# A nanobody against a Verrucomicrobiota FkbM methyltransferase domain

The target, a methyltransferase FkbM domain-containing protein (possibly one domain of it): MRMTCVRGHHIWPAPLTQNSVVVDAGAHRGEFSAEIIRRFGCQCHLIEANPELAKNLTVAGAASITAAALGACDGRGTLHVSENLEAAGLFNASAATTGVEVETISLATLMERLGITEIDILKLDIEGAEFELFVSTPDDVLRRIGQITVEFHDFKLYFRGRGLFENARERLIALGFICCNMAFRTHGDVLFLNPGRTGLRLWQSFYARWFARCDAKLRKSLRGQR

The starting binder, a nanobody of 125 residues: QVQLVESGGGSVQAGGSLRLSCAASGSLLFYNYAGWFRQAPGKEREGVAALRIDDGTTYYADSVKGRFTVSLDNAKNTVYLQMNSLKPEDTALYYCAAIFDGRYNPRTSYSLVYWGQGTQVTVSA

A model of the two together, with the target as the first chain:
């Protein structure tokens, strides 16, 4: 069983085909989707909350591009793209905190809008909204996902030590996912595999749960990588 | 996204007090900050008071320090603004806000602010 790394996100590529559906949330400049398309030919749907990034996003072969913030509920929010927007900065009447109205969208509504019923890979790099997303998304929607590759932002001061990663992991394990923490000291590279959607055998599930990270690290060391 | 509903606004004479409440439909523990902004007619929206959810650190605009107090009741999922010694210049539409602060990631950082509908505060001379 061999994992591959795409733009800092580990995935299991074996079940992927040209008909596989990928949702790239927090697409940024589209680099994850561009590599997935190039290597596997998947149908990639890119989701980017920043309107400037989304407007300028050009990825050859992308199935769709949606300018929205993926999160818990449908609605609207104000996005601030500023170098120094801490709470103290928000109380300065500075025009530098100019905000842009953005759509917020739940995973269920996104899937309906895109006309998809299953997701083979859900990539999440959405700046801390991952935790509420995992709590708010219905069980039956989560069960339609084959793999979830996520950069959790629990390394930030607010999220550290609050058990948010453990709560998300426990919910997904209860739904039948296998958790592969591919990062050594952080949750910046976590893979959840749905055995019922990916065709994992029992020995592959055991390997994924207990050995995949160590094997990937050993292979890097033997190649002199790092 | 939390849904935010403010209450407790109204009219009061200068020197009086009001307590604003903001009920959240979901857990505020998923957010970095919760707080209050205000917008007077013809002015831009400005920050009034905020609370950092992880440790309870409070922040206040200079114009309200010593007069206003922000607090959070986790059991009720509600943010409060106690406003004392009110002045006519405090007259504004007051908004509750919940904030994701993504600014610590230099590549793709942004903050996303969710607003309530607002509650009017009017302070007469």
């Amino acid at each position: 069983m061999r994992m591959t790394c795409v733009r800092g996100h580990h995935i299991w590529p074996a079940p992927l085909t040209q008909n596989s559906v990928v949702v790239d949330a927090g697409a940024h400049r589209g680099e994850f989707s561009a590599e997935i398309i190039r290597r596997f030919g998947c149908q990639c749907h890119l989701i980017e909350a920043n309107p400037e990034l989304a407007k300028n996003l050009t990825v050859a072969g992308a199935a769709s591009i949606t300018a929205a913030a993926l999160g818990a509920c449908d609605g609207r929010g104000t996005l601030h793209v500023s170098e120094n927007l801490e709470a103290a900065g928000l109380f300065n009447a500075s025009a530098a905190t100019t905000g842009v109205e953005v759509e917020t969208i739940s995973l269920a509504t996104l899937m309906e809008r895109l006309g998809i019923t299953e997701i083979d890979i859900l990539k999440l790099d959405i700046e801390g909204a991952e935790f509420e997303l995992f709590v708010s998304t219905p069980d039956d929607v989560l069960r339609r996902i084959g793999q979830i590759t996520v950069e959790f932002h629990d390394f930030k001061l607010y999220f550290r030590g609050r058990g948010l990663f453990e709560n998300a992991r426990e919910r997904l394990i209860a739904l039948g996912f296998i958790c592969c923490n591919m990062a050594f000291r952080t949750h910046g590279d976590v893979l959840f595999l749905n055995p019922g959607r990916t065709g994992l055998r029992l020995w592959q599930s055991f390997y994924a749960r207990w050995f995949a990270r160590c094997d990937a690290k050993l292979r890097k060391s033997l190649r002199g990588q790092r | 996204q939390v849904q935010l509903v403010e209450s407790g606004g109204g009219s009061v004479q200068a020197g009086g007090s009001l307590r604003l409440s903001c009920a959240a439909s979901g857990s505020l523990l998923f957010y970095n900050y919760a707080g209050w902004f205000r917008q007077a007619p013809g002015k831009e929206r400005e920050g009034v008071a905020a609370l950092r959810i992880d440790d309870g650190t409070t922040y206040y605009a200079d114009s309200v320090k010593g007069r206003f107090t922000v607090s959070l009741d986790n059991a009720k999922n509600t943010v409060y603004l106690q406003m004392n010694s009110l002045k006519p210049e405090d007259t504004a539409l007051y908004y509750c806000a919940a904030i994701f602060d993504g600014r610590y990631n230099p590549r793709t950082s942004y903050s996303l602010v969710y607003w309530g509908q607002g509650t009017q505060v009017t302070v007469s001379a």

The site is built around a target strand running from R76 to E83. In the starting model, the binder's CDR3 lies along this strand and pairs with it through backbone hydrogen bonds. Framework and CDR2 residues cover the target's A87, A88, L90 and F91, while CDR1 meets a helical surface made of F131, E132, V135 and L164.

Numbering is sequential along each chain and follows no antibody scheme. All structures and binding outcomes here are computational estimates, and none has been measured. Each candidate is made from the baseline, the best design up to that point, and compared with it.

## CDR3 along the target strand

Variant T108I behaves as an improved binder in the prediction. The binder's T108 only grazes the target's H28 and E127, and I108 is just as lightly engaged, now near V81, S82 and E83. The pose shifts, however. Binder Y104 comes to rest on the target's H28 and L53, while binder N32 loses its packing on Y158 and I99 its packing on L90. Any benefit probably comes from this rearrangement more than from the isoleucine's own contacts. T108I enters the baseline.

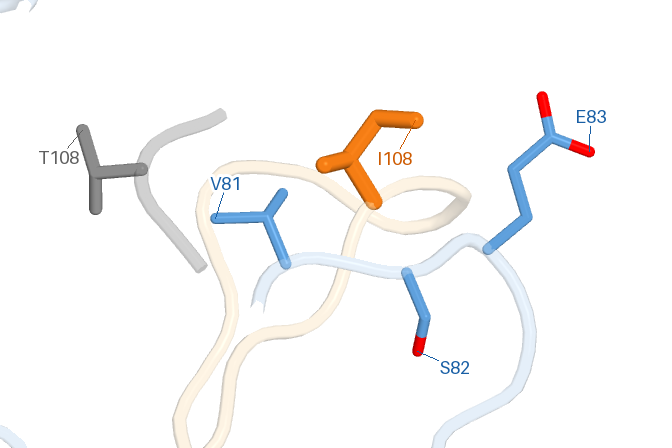
T108I near target V81, S82 and E83, with the old binder laid onto the new pose; in the close-ups the old side chain is gray, the new one orange and the target's residues blue. Dashes in these pictures mark polar contacts in a single prediction; the text follows the consensus of the predictions, so the two can differ.

For the F100A/L112Q variant, predicted affinity falls sharply. In the baseline, binder F100 lies on the target's G128 and A129, and binder L112 on G77 and L79. The candidate has no reliable pose, so there are no new contacts to read. Shrinking one hydrophobic side chain and making another polar plausibly costs too much nonpolar contact, but we cannot divide the blame. Neither edit is kept.

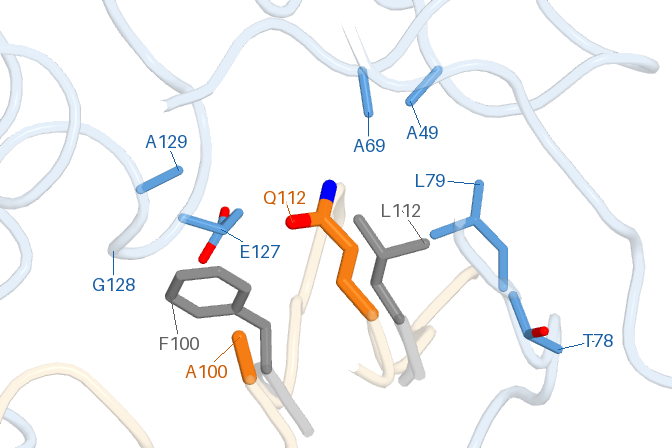
F100A/L112Q, with target residues including L79, G128 and A129.

F100L/S111A renders the binder more potent at binding the target, as modelled. Binder L100 covers G128 and A129 as the phenylalanine did, so this contact does not need a ring. Binder A111 keeps the main-chain hydrogen bond to the target's H80, which needs no serine hydroxyl, and binder Y33 picks up packing on A88. With so little changed, the source of the gain is unclear, and neither edit can claim it alone. Both are carried forward.

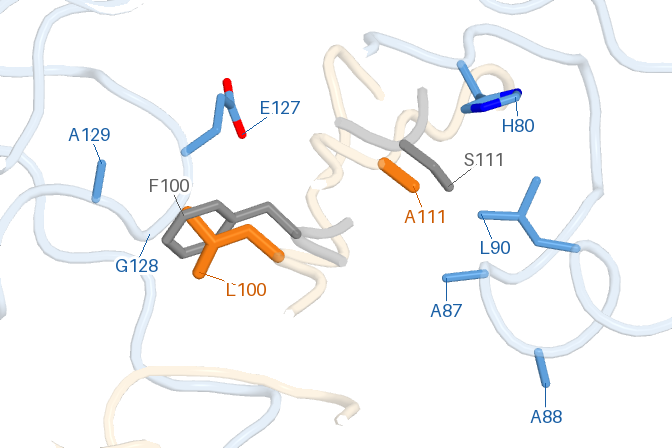
F100L/S111A, with target residues including H80, G128 and A129.

P106R leaves the binder's predicted hold on the target about as it was. Neither proline nor arginine makes a lasting contact from this position, and the only addition is binder D54 against the target's L157. A side chain with no partner can apparently change a good deal to little effect. The baseline keeps P106.

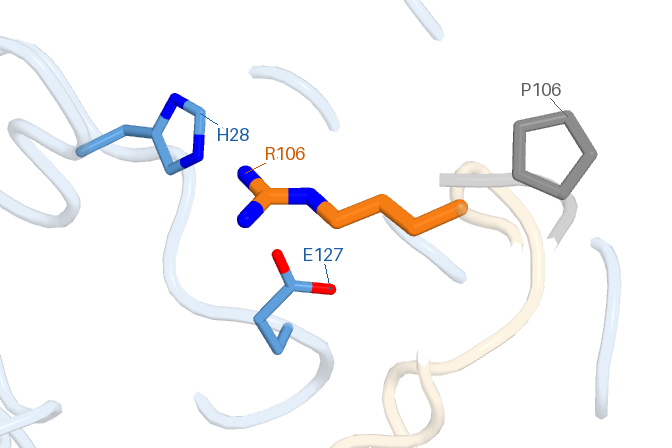
P106R, with target H28 and E127.

## CDR1 and the surface around E132

Variant F30I is predicted to be a weaker binder. Binder F30 spans the target's F131, E132, V135 and L164, whereas isoleucine reaches only the first two. Elsewhere, binder S109 gains packing on L85, and Y110 and Y114 gain hydrogen bonds to the target's I126 backbone and E132, while L100 slips off G128. These additions do not compensate, which suggests that the patch needs the reach of the ring as well as its hydrophobicity. F30 stays.

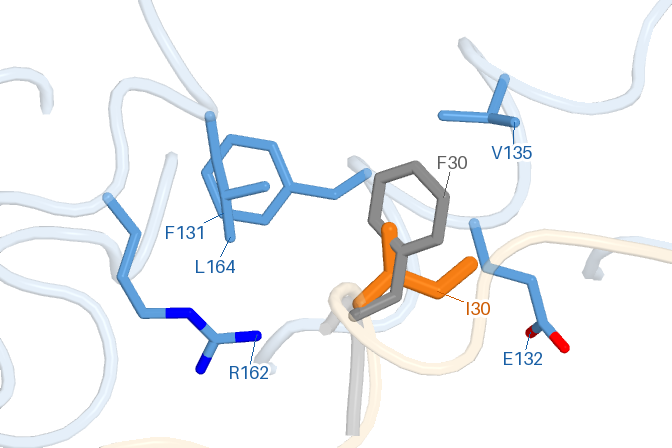
F30I, with target residues including F131, E132, V135 and L164.

With Y31D, computed affinity drops steeply. Binder Y31 packs against the target's E132, hydrogen-bonds to it, and bonds through its own backbone to R160. With aspartate, the complex cannot be modelled with confidence. The likely trouble is that a ring and a hydrogen-bond donor give way to a negative charge beside a glutamate. The edit is dropped.

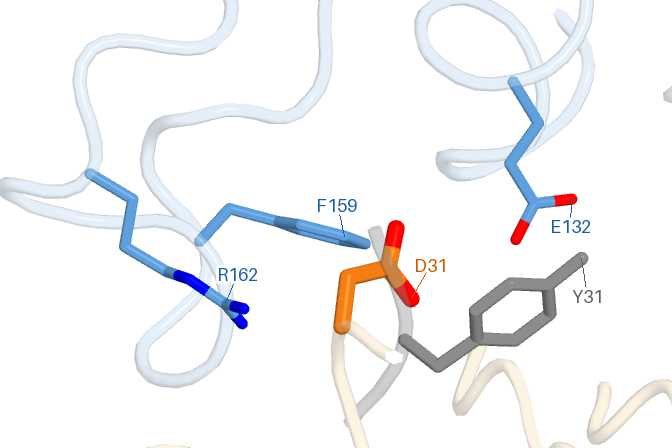
Y31D, with target E132, F159 and R162.

F30A makes the binder less potent in the prediction. Alanine touches only the target's E132, giving up F131, V135 and L164, and neighbouring binder Y31 loses its hydrogen bond to E132. The backbone of binder S27 bonds to that glutamate instead, and I108 and S109 gain packing on E83 and L85. As with isoleucine, contacts added elsewhere do not seem to replace coverage of the hydrophobic patch. The baseline is unchanged.

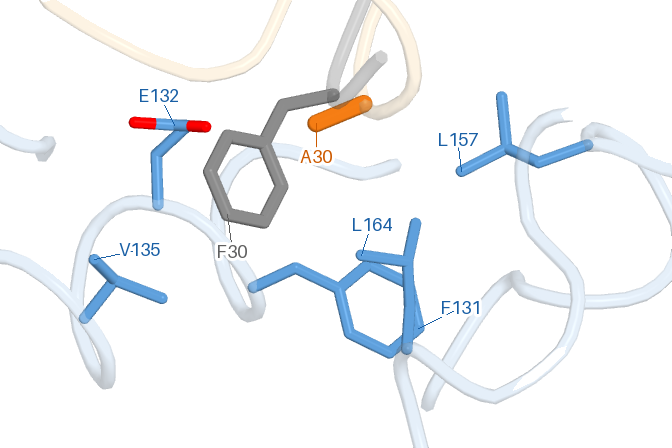
F30A, with target residues including F131, E132, V135 and L164.

## The CDR3 pairing with S82 and V81

S109G leaves the modelled hold on the target tighter. Binder residue 109 pairs with the target's S82 through the backbone, and glycine preserves that bond. The new contact lies elsewhere, a hydrogen bond from binder Y104 to the target's E48. Glycine allows backbone angles that other residues find costly, so it may let the loop settle more comfortably, though that is an inference. S109G joins the baseline.

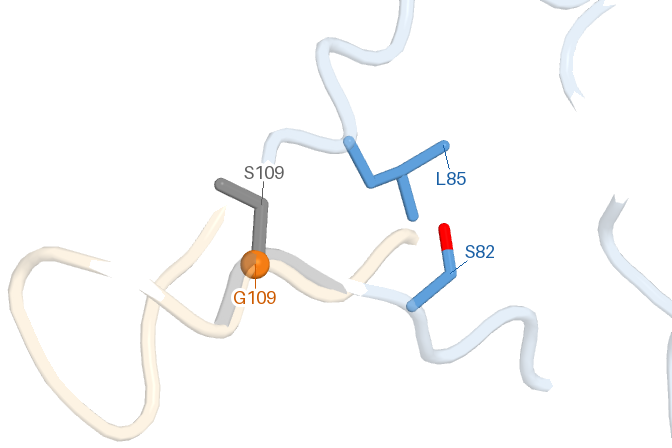
S109G, with target S82 and L85.

Variant Y110F behaves as a binder roughly equivalent to the baseline in the prediction. Phenylalanine sits on the target's L79, V81 and E127 just as tyrosine does, so the ring appears to do the work here. Two hydrogen bonds disappear with little apparent cost, one from the backbone of binder R103 to E127 and the other from binder Y104 to E48. The baseline retains Y110.

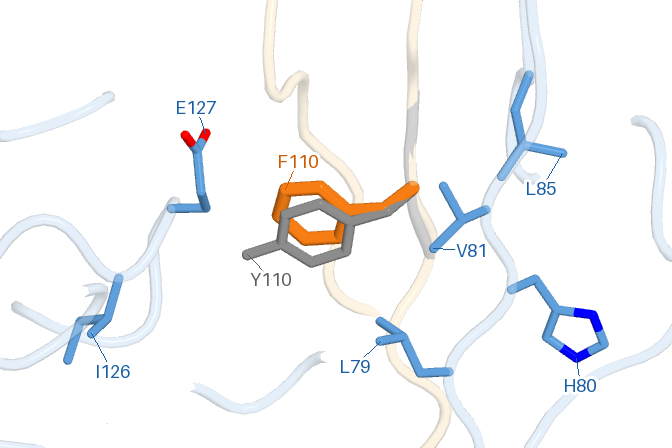
Y110F, with target residues including L79, V81 and E127.

## CDR1 at the F131 patch

For the F30S variant, predicted affinity falls a long way. Serine, like alanine, keeps only the target's E132 out of the phenylalanine's partners. Again binder Y31 loses its hydrogen bond to E132, and the backbone of binder S27 gains one. The contacts do not explain why the penalty is larger than for alanine, although a hydroxyl is a poor match for a nonpolar surface and the baseline has changed in between. All these replacements uncover V135 and L164, and F30 remains.

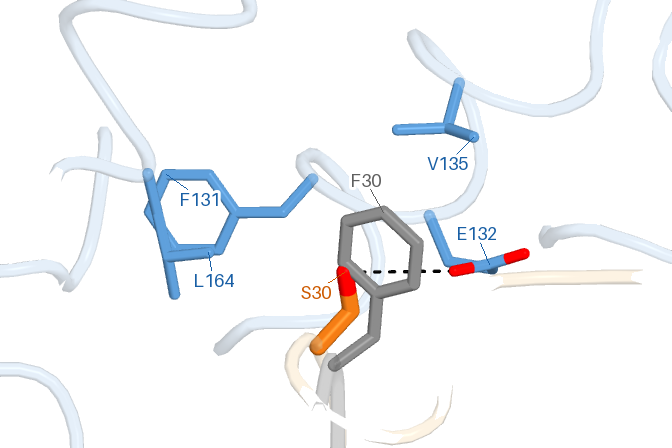
F30S, with target F131, E132, V135 and L164.

## CDR3 between A87 and the H28–L53 surface

D101S renders the binder neither more nor less potent, to a first approximation, in the model. Binder D101 rests on the target's A87, which serine only brushes. Binder Y110 gains a hydrogen bond to the backbone of E127, while R103 loses its bond to that residue, and Y104 loses both its packing on H28 and its bond to E48. The aspartate's charge seems dispensable, but with no gain the edit is not kept.

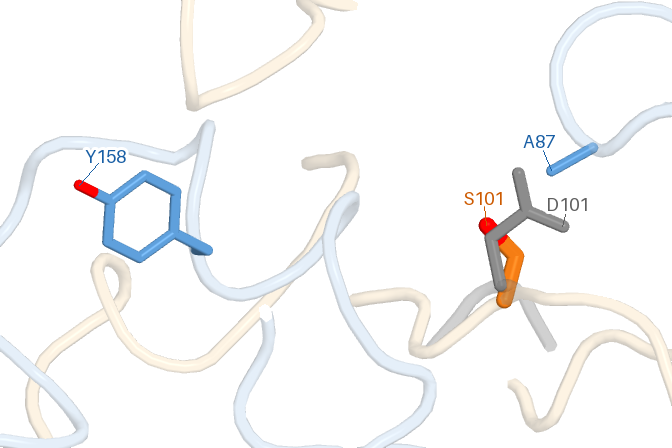
D101S, with target A87 and Y158.

Y104F leaves the predicted hold on the target looser. Binder Y104 packs on the target's H28, L53 and V81 and hydrogen-bonds to E48. Phenylalanine keeps none of this and makes only glancing contact with E127. It is tempting to blame the missing hydrogen bond, but Y110F and D101S both lose it at little cost. The more likely problem is that the ring leaves its seat altogether, with the hydroxyl perhaps helping to favor that seat. Y104 stays.

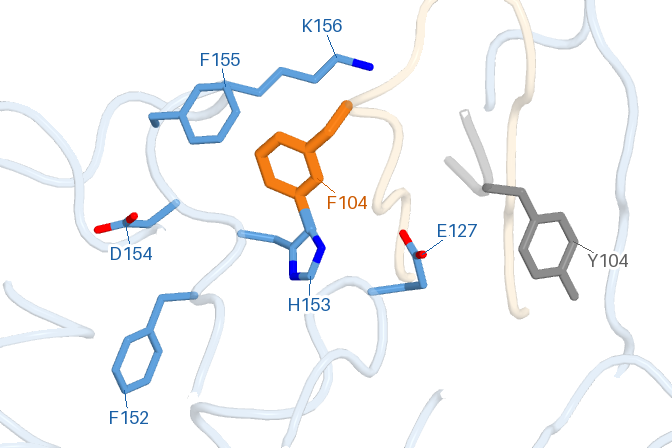
Y104F, with the old binder laid onto the new pose and target residues including E127, F152 and K156.

Variant Y104Q is also expected to be a compromised binder. Glutamine could form hydrogen bonds, yet it too abandons H28, L53, V81 and E48, and lies against the target's Y158. In CDR1, the backbones of binder L29 and Y31 bond to the target's R162, and Y33 bonds to Y158 while leaving A88. Binder R107 loses its backbone pairing with N84. Neither a plain ring nor a polar group reproduces the tyrosine's placement, which suggests that the position wants both together. The edit is discarded.

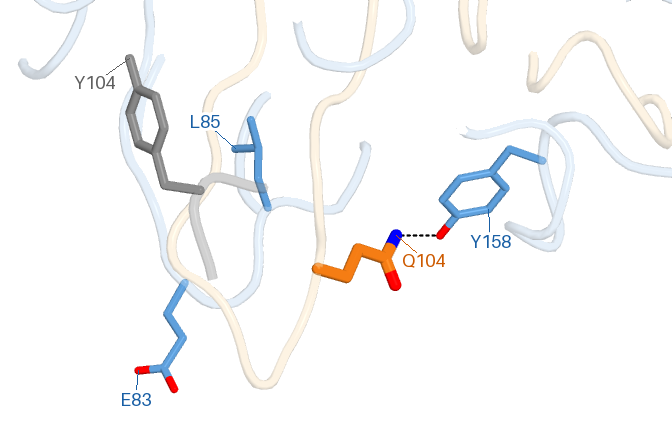
Y104Q, with target E83, L85 and Y158.

## CDR3 at F91, E83 and T104

For the I99D variant, computed affinity is much lower. Binder I99 packs on the target's F91, part of the hydrophobic surface that binder F37 and A50 also cover. The aspartate candidate yields no trustworthy pose. Burying a carboxylate against an aromatic ring would mean stripping its water with nothing offered in return, which is a plausible cause. I99 is retained.

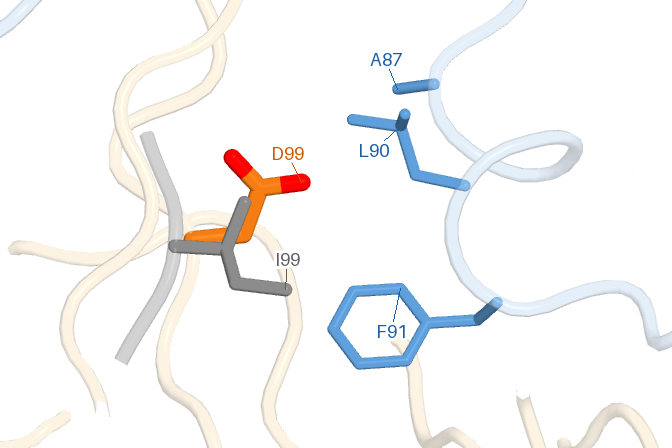
I99D, with target A87, L90 and F91.

R52D/R107L renders the binder far less potent in the prediction. Binder residue 52 has no stable target contact as either arginine or aspartate. Binder R107 forms a salt bridge with the target's E83 and pairs with the backbone of N84, whereas leucine scarcely meets either. Binder R103 also loses its bond to the L85 backbone and Y104 comes off L53 and V81, with only a bond from the binder's V2 backbone to E132 gained. The contacts point toward position 107, but the edits are not separated, and the charge reversal at 52 could act indirectly. Neither is kept.

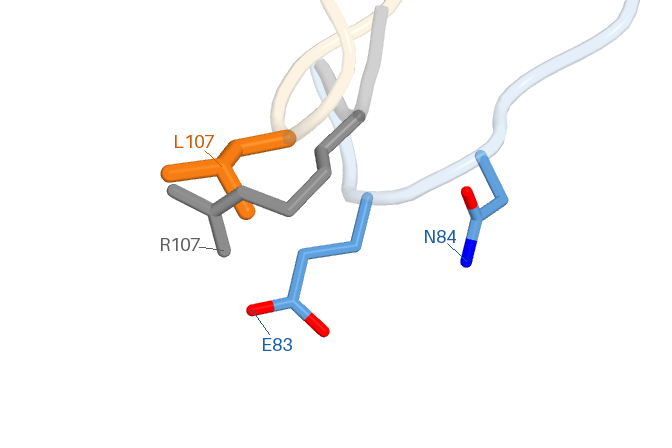
The R107L edit of R52D/R107L, with target E83 and N84.

Y114K loosens the binder's modelled hold on the target. Binder Y114 packs on the target's T104. Lysine gives that up for a salt bridge with E132, and binder L100 loses contact with G128. A surface ion pair competes with water and often yields little, so it may be a poor trade for the lost packing. The baseline keeps Y114.

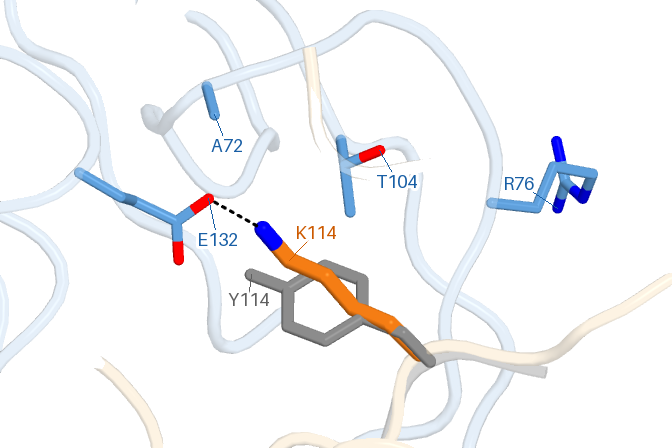
Y114K, with target residues including T104 and E132.

## What the target wants from a binder

The best design carries F100L/T108I/S109G/S111A. It is predicted to bind far better than the starting nanobody, and its interface is modelled with confidence.

Its sequence: QVQLVESGGGSVQAGGSLRLSCAASGSLLFYNYAGWFRQAPGKEREGVAALRIDDGTTYYADSVKGRFTVSLDNAKNTVYLQMNSLKPEDTALYYCAAILDGRYNPRIGYALVYWGQGTQVTVSA

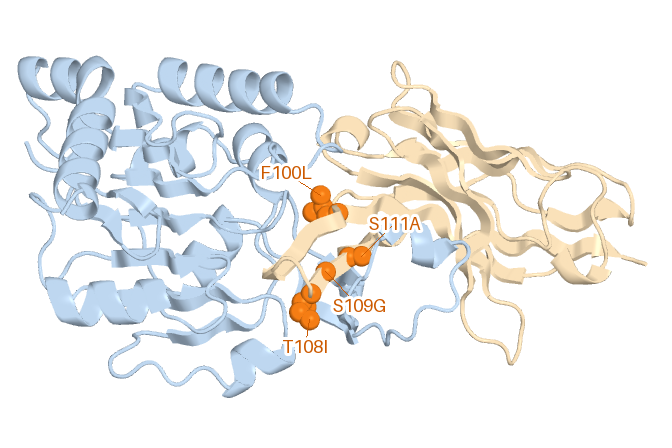
The whole final complex, with the target in pale blue, the binder in pale orange and the side chains that differ from the start as orange spheres.

The predictions favor a CDR3 that pairs with the target's backbone, through binder R107, G109, A111 and V113 against N84, S82, H80 and T78. Small side chains suit 109 and 111, and isoleucine at 108 accompanies a favorable shift in pose. The edits that are kept all lie in this loop, and they seem to refine its fit more than add direct contacts.

Around this pairing, the models favor aromatic and hydrophobic anchors on the binder. These are F30 across the target's F131, V135 and L164, Y31 against E132, I99 on F91, Y104 on H28, L53 and V81, and Y114 on T104. Either phenylalanine or tyrosine serves at 110, while the binder's 101 and 106 tolerate the changes tried. Leucine at 100, leucine at 112 and an arginine at 107 facing the target's E83 also look worth keeping, though that evidence comes from paired edits.

The predictions argue against shrinking binder residue 30, placing an acid at 31 or 99, replacing the tyrosine at 104 even with phenylalanine, and trading the packing at 114 for a salt bridge.